The site considered here, on protein PBDC1 from Araneoidea spiders, posed a problem of mixed chemistry. Nonpolar groups such as target Trp31, Val36, Met39 and Ile127 lay among the acidic Glu28, Asp33, Glu40 and Glu123 and the basic Lys24, Lys85 and Arg94. A binder had to cover the former without stripping water from charges it could not pair. All structures and outcomes below were computed rather than measured, and remain plausible but unverified predictions.

Target sequence: MVKIRGMSQNNLCSFKTGYFNLTKPDIELAWADKAVEHMETHYNLITSVPPKLLKLTPYDDEIYNVFTTQFPDFKLDILEIESLKSEESKKKWRKFCEGFCETVEDATFGTLVRIDSSKDYSEENTILVLRVQFLAIEIARNRLGLNDGLKKL

Starting design, a 66-residue minibinder: QELRELLQELQDLLNEDPDDSAPPPELADFISEKNERRLVRIAFVYRALRNEIRRRARSGDADAFQ

A model of the two together, with the target as the first chain:
Amino acid sequence: MVKIRGMSQNNLCSFKTGYFNLTKPDIELAWADKAVEHMETHYNLITSVPPKLLKLTPYDDEIYNVFTTQFPDFKLDILEIESLKSEESKKKWRKFCEGFCETVEDATFGTLVRIDSSKDYSEENTILVLRVQFLAIEIARNRLGLNDGLKKL
Amino acid sequence: QELRELLQELQDLLNEDPDDSAPPPELADFISEKNERRLVRIAFVYRALRNEIRRRARSGDADAFQ
């Protein structure tokens, strides 16, 4: 289930009620608008500001420290899908996300992330993750220099 | 013409009926692989649509063609 952030502000109860009151296509279109805007904003940021200087949240240090502790061998340059989607990985990510549900707003919101950090967003280079997964991955990519040198679109 | 094709594809994608039953409470189980692929495609068709609309707005008065 993909949560739509714009609907969740005043509408967390309405999102459950909206599940019954809004059509799935309306929800998915609203999601797509937010996801594309987020994707474009993110790429503009990492190509406009040195990525090592970026702060994605007030909690970047905690996210990074917990992420590197819980996922010490996670490959960040080119994501391995099984490290996100296997049943074993899902159990680890569930615990990670639970630790940040009260800290990260919309931690489970469906968010687009690049597979290969050396490339821009394209359908072939993009997968859907949770917002908290996006943050963990992209904060680490920024700090490790993996987002350096990307070209503006 | 290309705008019409993008709109049709977006409509087709939005109207697909993926198996999207209520998920268990586990994080990664909310999004099936089938539905994930469809949502990514929706996002990129939507982006192409926005880009084509923006392109036509820049050139619509001077270079309109259809």

The starting design met the target through its second helix, with further contacts from the first helix and the connecting loop. Each candidate carried substitutions in the incumbent, the best binder up to that point, and was compared with it.

The first candidate was F30M/F44Y. Binder Phe30, in the loop, rested on target Met1, while Phe44, in the second helix, lay against target Met39, Tyr121, Ser122, Glu123 and Thr126. Against the incumbent, the pair likely tied on binding. The tyrosine kept those neighbors and hydrogen-bonded to target Thr126 and the Ser122 backbone, but the methionine found no stable partner. Binder Val40 also left target Ile127 and binder Glu36 lost a hydrogen bond, so gains and losses may have canceled.

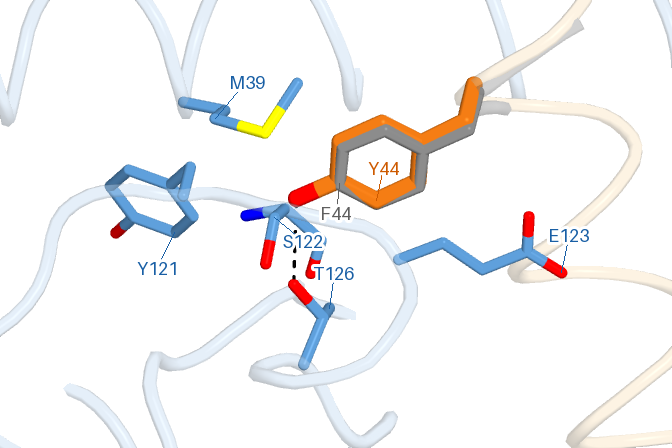
F44Y beside target Met39, Tyr121, Ser122, Glu123 and Thr126, with the old side chain gray, the new one orange and target residues blue. In every panel, a dashed line is a polar contact in that particular model; some don't hold up in repeat predictions, and the text doesn't count them.

V40Y replaced a second-helix valine that sat against target Ile127. Applied to this binder, it yielded a far looser predicted binder. The tyrosine reached target Leu112, Thr126, Ile127 and Leu128 and hydrogen-bonded to the strand backbone, yet binder Phe44 lost target Tyr121 and binder Glu36 lost its hydrogen bond. Despite the added contacts, the ring was probably too bulky for the helix to seat properly.

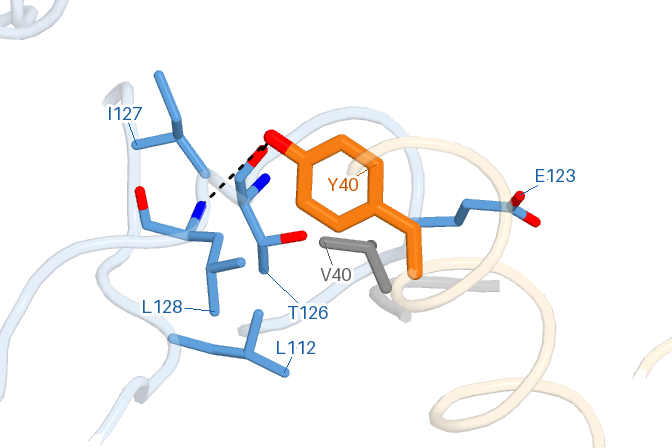
V40Y with target Leu112, Glu123, Thr126, Ile127 and Leu128.

E36K/Y46V altered two second-helix residues. Binder Glu36 formed a salt bridge with target Lys85, touched target Leu128 and hydrogen-bonded to its backbone. Binder Tyr46 covered target Leu29, Ala32, Asp33 and Val36, with a hydrogen bond to Asp33. The mutant was expected to bind about as well as the incumbent. The lysine retained only target Leu128, and the valine only target Ala32 and Val36. Binder Arg50 now paired with target Asp33, perhaps compensating.

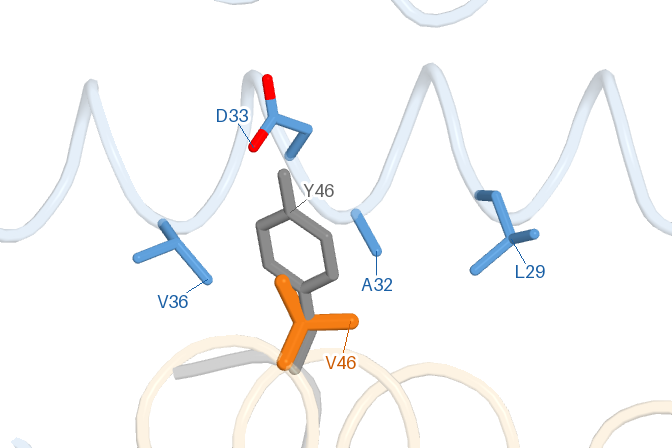
Y46V with target Leu29, Ala32, Asp33 and Val36.

P25M replaced a loop proline that had no persistent target contact. It likely tied with the incumbent on binding. The binder moved on the target, but the methionine only grazed target Leu12, presumably burying too little surface to matter.

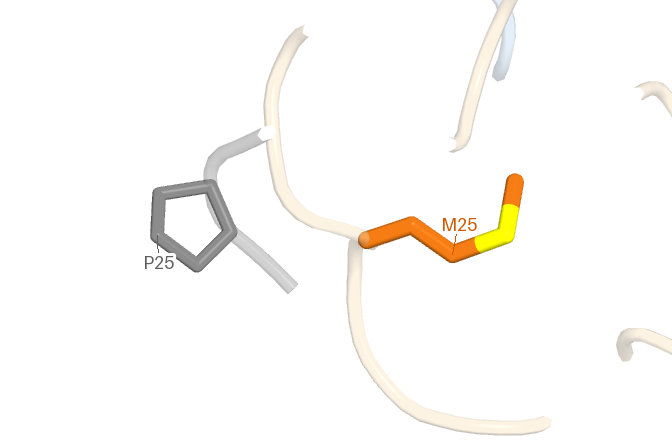
P25M, with the old binder overlaid on the new pose and no target residue near enough to draw.

E26D shortened a loop glutamate at the fringe of target Arg94. It yielded a binder predicted to be equivalent to the incumbent. The binder repositioned, leaving the aspartate brushing target Leu130; neither acid appeared to engage the target firmly.

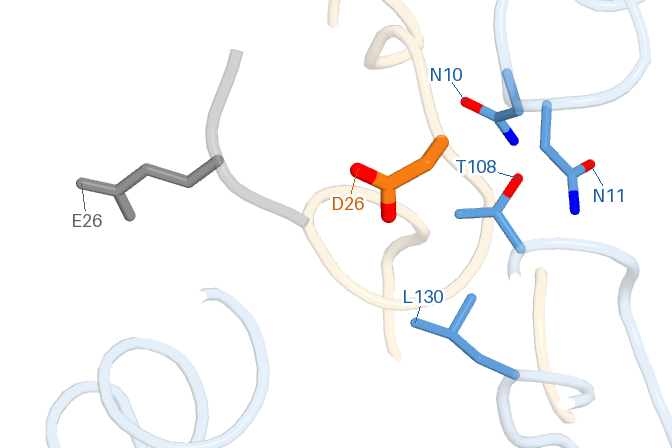
E26D with target Asn10, Asn11, Thr108 and Leu130, the old binder overlaid on the new pose.

P18V/E26K changed two loop residues that lightly touched target Lys24 and Arg94, respectively. The mutant was expected to bind much as the incumbent did. The valine stayed marginally near target Lys24, the lysine skimmed target Arg94 and Glu98, and binder Leu27 gained target Thr108. Tolerance of the charge reversal suggested that position 26 was largely solvated.

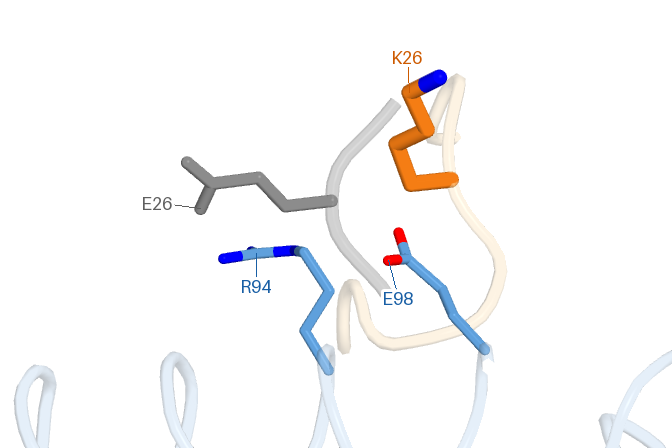
E26K with target Arg94 and Glu98, the old binder overlaid on the new pose.

I31K put a charge in place of a loop isoleucine that grazed target Leu128. Against the incumbent, it was a likely tie on binding. The lysine held no lasting contact, but binder Phe30 settled against target Gly110 and Leu128 and made a backbone hydrogen bond to target Lys90. This may have offset the loss of the hydrogen bond from binder Glu36.

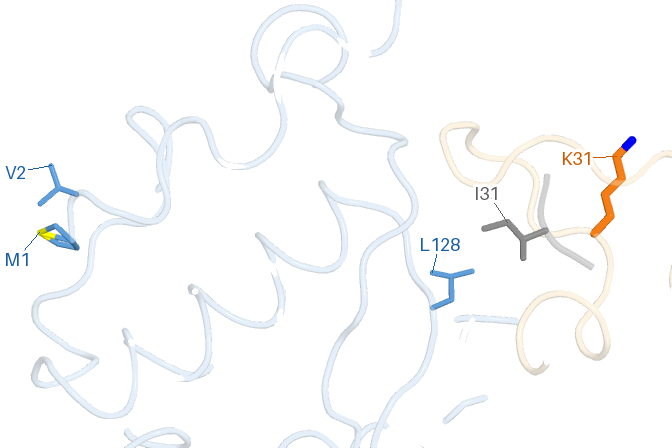
I31K with target Met1, Val2 and Leu128.

R54I removed a second-helix arginine in slight contact with target Glu40. The resulting binder was modeled as equivalent to the incumbent. The isoleucine did not engage the target, while binder Ala28 gained target Leu128. The arginine had probably been too peripheral to contribute much.

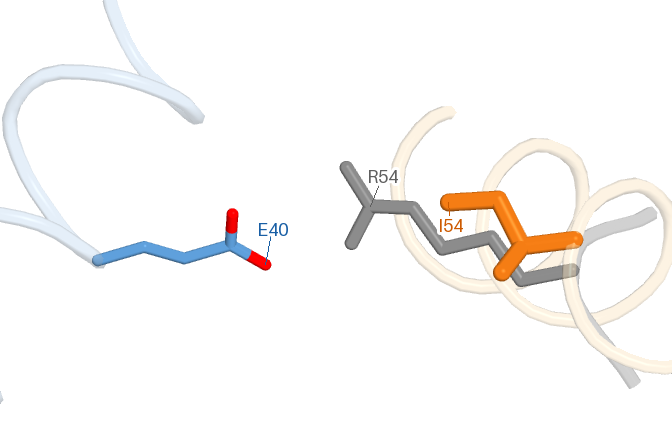
R54I with target Glu40.

D20A/Y46I combined a change at a loop aspartate lacking regular target contact with replacement of the tyrosine spanning target Leu29, Ala32, Asp33 and Val36. The mutant was predicted to match the incumbent in binding. The alanine remained unengaged and the isoleucine kept only target Val36. As in the Y46V candidate, binder Arg50 reached target Asp33 and Val36, suggesting that it could fill in for the missing ring.

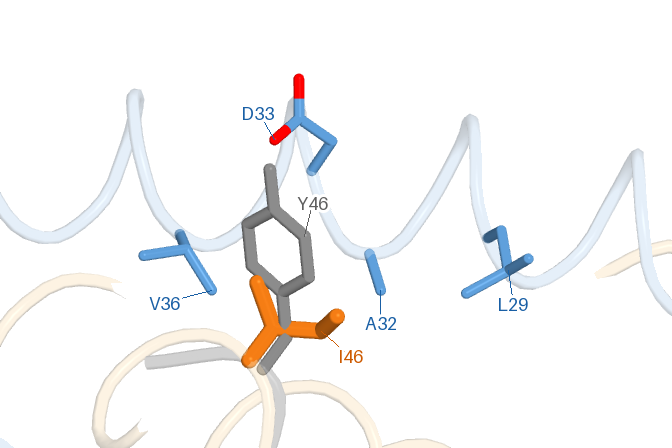
Y46I with target Leu29, Ala32, Asp33 and Val36.

E36S replaced the binder glutamate that bridged target Lys85 and Leu128. It likely tied with the incumbent on binding. The serine approached both only loosely, implying that the salt bridge was worth little, as is common for pairs exposed to water.

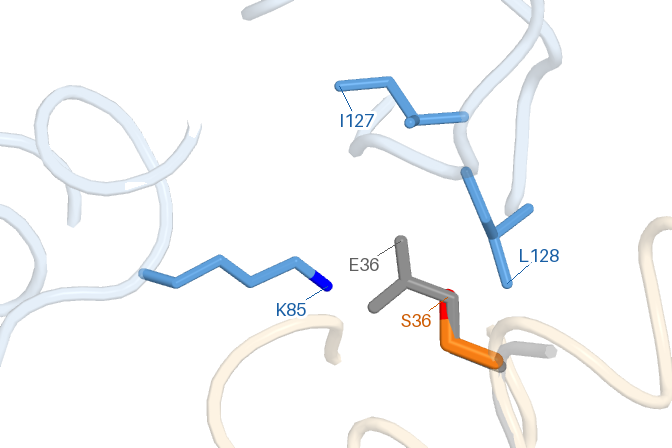
E36S with target Lys85, Ile127 and Leu128.

E36D shortened the same partner of target Lys85 and Leu128 while keeping its charge. It yielded a binder computed to be on a par with the incumbent. The aspartate preserved the salt bridge and the contact with target Leu128, but not the hydrogen bond, which thus seemed dispensable.

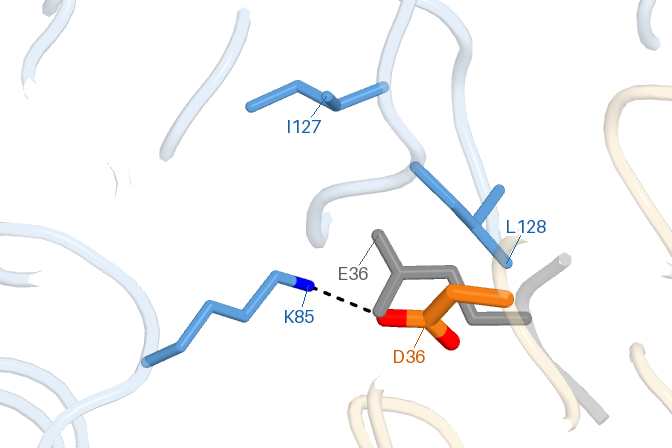
E36D with target Lys85, Ile127 and Leu128.

E36G/L39K removed that glutamate side chain and replaced binder Leu39, which lay against target Glu28 and Trp31. The mutant was expected to bind about as avidly as the incumbent. The binder shifted, with the glycine scarcely reaching target Leu128 and binder Leu27 and Phe30 meeting target Phe15. The lysine paired with target Glu28 and lay along target Trp31 and Leu128, its methylene groups plausibly standing in for leucine.

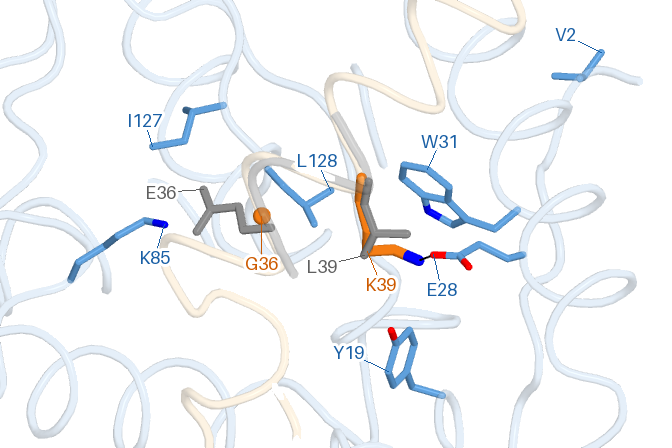
E36G/L39K with target Glu28, Trp31, Lys85, Ile127 and Leu128.

L14F/R47L involved both helices. Binder Leu14 touched target Pro25, and binder Arg47 lay over target Val36 and Met39 while hydrogen-bonding to the target Tyr121 backbone. Against the incumbent, the pair likely tied on binding. The phenylalanine extended to target Glu28 and Leu29, whereas the leucine contacted target Val36 and Glu40 without the hydrogen bond. A gain at one site could have masked a loss at the other.

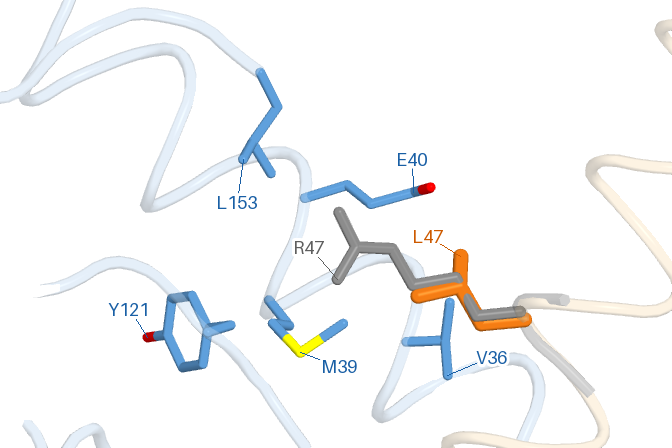
R47L with target Val36, Met39, Glu40 and Tyr121.

F44Y/R50I changed the binder ring lying between target Met39 and residues 121–126, along with the arginine paired to target Glu40. It yielded a binder predicted to equal the incumbent. The tyrosine again hydrogen-bonded to target Ser122 and Thr126, the isoleucine had no consistent contact, and binder Val40 again left target Ile127. That recurrence suggested that the hydroxyl was accommodated at some cost to nearby packing.

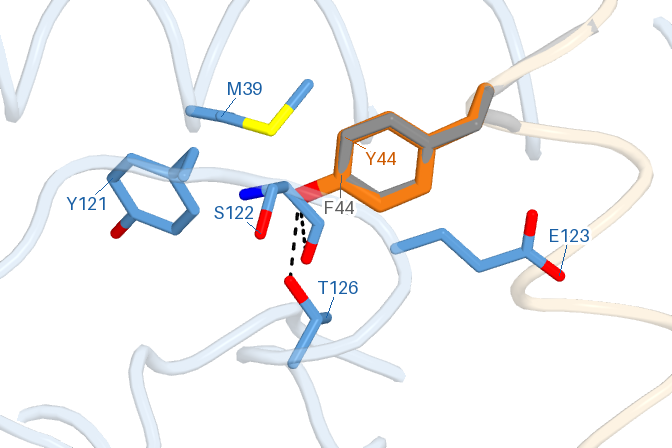
F44Y with target Met39, Tyr121, Ser122, Glu123 and Thr126.

E16L/F30R replaced loop residues that supplied a backbone hydrogen bond to target Lys24 and a contact with target Met1, respectively. The mutant was expected to bind as the incumbent did. Neither new residue held a contact, and binder Glu36 lost its hydrogen bond. Binder Pro25, however, made a main-chain hydrogen bond with target Gly110 and binder Ala28 met target Leu128, so the loop apparently had alternative ways to rest.

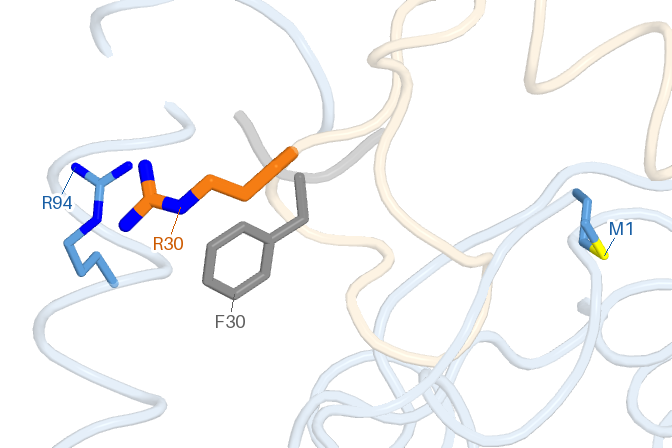
F30R with target Met1 and Arg94.

P23N/L27G changed a loop proline with no sustained target contact and a loop leucine that grazed target Arg94. Against the incumbent, the pair likely won on binding, and it was carried forward. The asparagine was unengaged and the glycine only brushed target Ser8 and Asn11. Binder Leu14 gained a backbone hydrogen bond to target Lys24, while binder Glu36 lost its bond to target Leu128. These contacts did not readily explain the gain. Added loop flexibility may have helped, but neither substitution was tested alone.

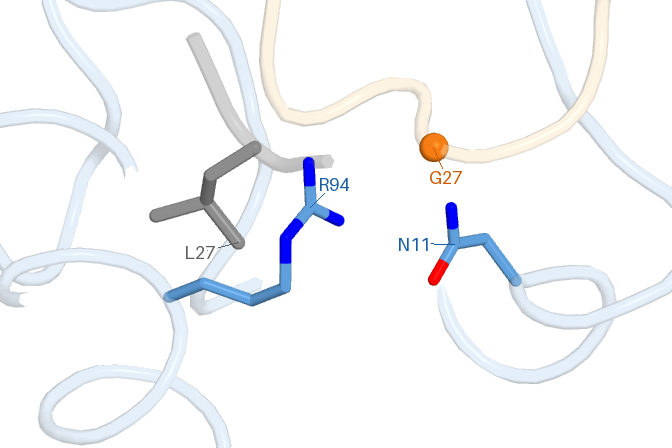
L27G with target Asn11 and Arg94, the old binder overlaid on the new pose.

F30A truncated the loop phenylalanine, which in the new incumbent lay against target Lys90. It yielded a binder of about the same predicted strength. The alanine had no stable partner, binder Asp29 lost a salt bridge with target Arg94, and binder Leu39 left target Leu128. As in the earlier candidates that replaced it, the ring seemed nonessential.

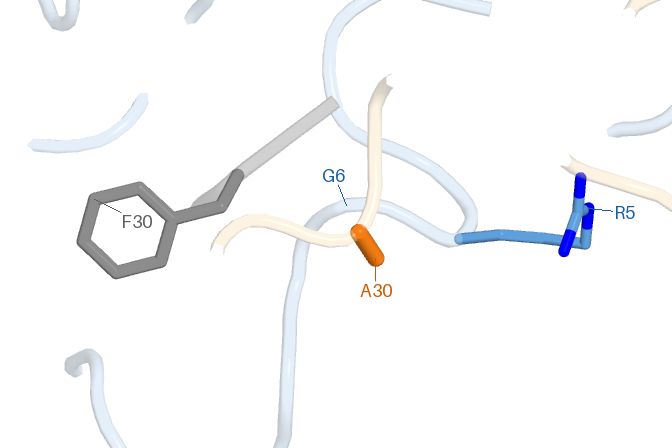
F30A with target Arg5 and Gly6, the old binder overlaid on the new pose.

P25M was then made in the P23N/L27G background, where binder Pro25 still lacked a regular contact. The mutant was predicted to bind more avidly than the incumbent and replaced it. The binder moved, and the methionine nestled against target Ala30, Trp31 and Phe109. Binder Pro24 met target Trp31 and formed a main-chain hydrogen bond with target Gly110, as binder Gly27 did with target Thr108, although binder Leu39 lost target Leu128. Since P25M had earlier tied, the altered loop probably allowed the methionine to reach this nonpolar patch.

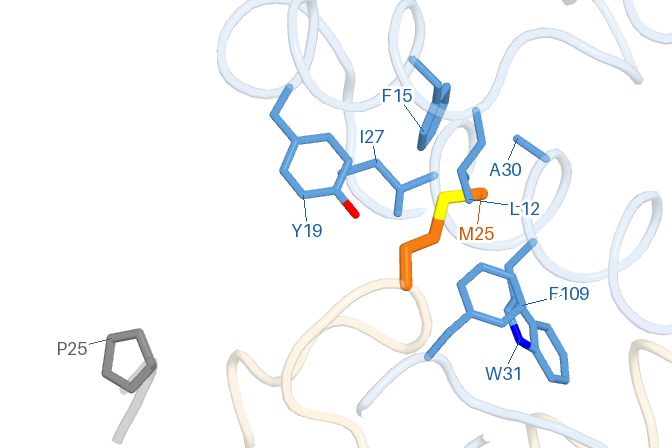
P25M with target Phe15, Tyr19, Ala30, Trp31 and Phe109, the old binder overlaid on the new pose.

The best design overall was P23N/P25M/L27G, which had a confidently modeled interface and was predicted to bind far better than the starting design.

Final sequence: QELRELLQELQDLLNEDPDDSANPMEGADFISEKNERRLVRIAFVYRALRNEIRRRARSGDADAFQ

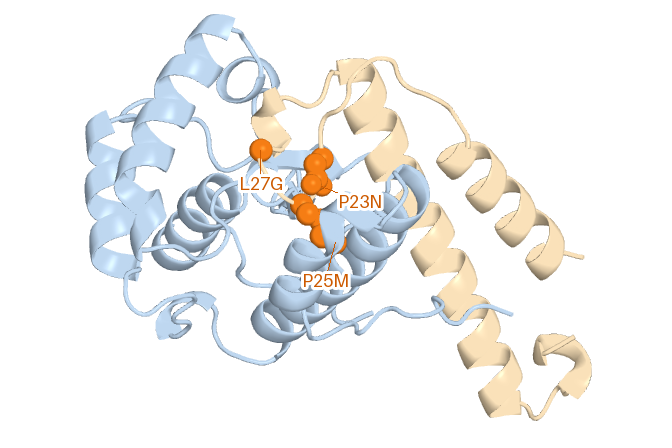
The final complex, with the target pale blue, the binder pale orange and the side chains that differ from the start as orange spheres.

The predictions favored a binder that approached target Trp31 with both its second helix and its loop. In the loop, this meant a flexible nonpolar side chain, methionine, at position 25, reaching target Ala30, Trp31 and Phe109. It helped only in the presence of Asn23 and Gly27, and was accompanied by main-chain hydrogen bonds from binder residues 24, 27 and 28 to target Gly110 and Thr108.

On the helix, the modeled interface rested on an aliphatic chain at binder position 39 and a small Ala43 against target Trp31, a compact Val40 against target Ile127, and an aromatic ring at 44 beside target Met39 and Tyr121. Binder Arg38, Arg41 and Arg50 paired with target Glu28, Glu123 and Glu40, and binder Leu14 covered target Pro25. Binder Arg38, Arg41 and Ala43 were never varied, so their importance rested on contacts alone. Binder positions 26, 30, 36, 46 and 54 tolerated quite different side chains. The clearest thing to avoid was a bulky ring at position 40, and added hydrogen bonds or salt bridges did not by themselves signal tighter predicted binding.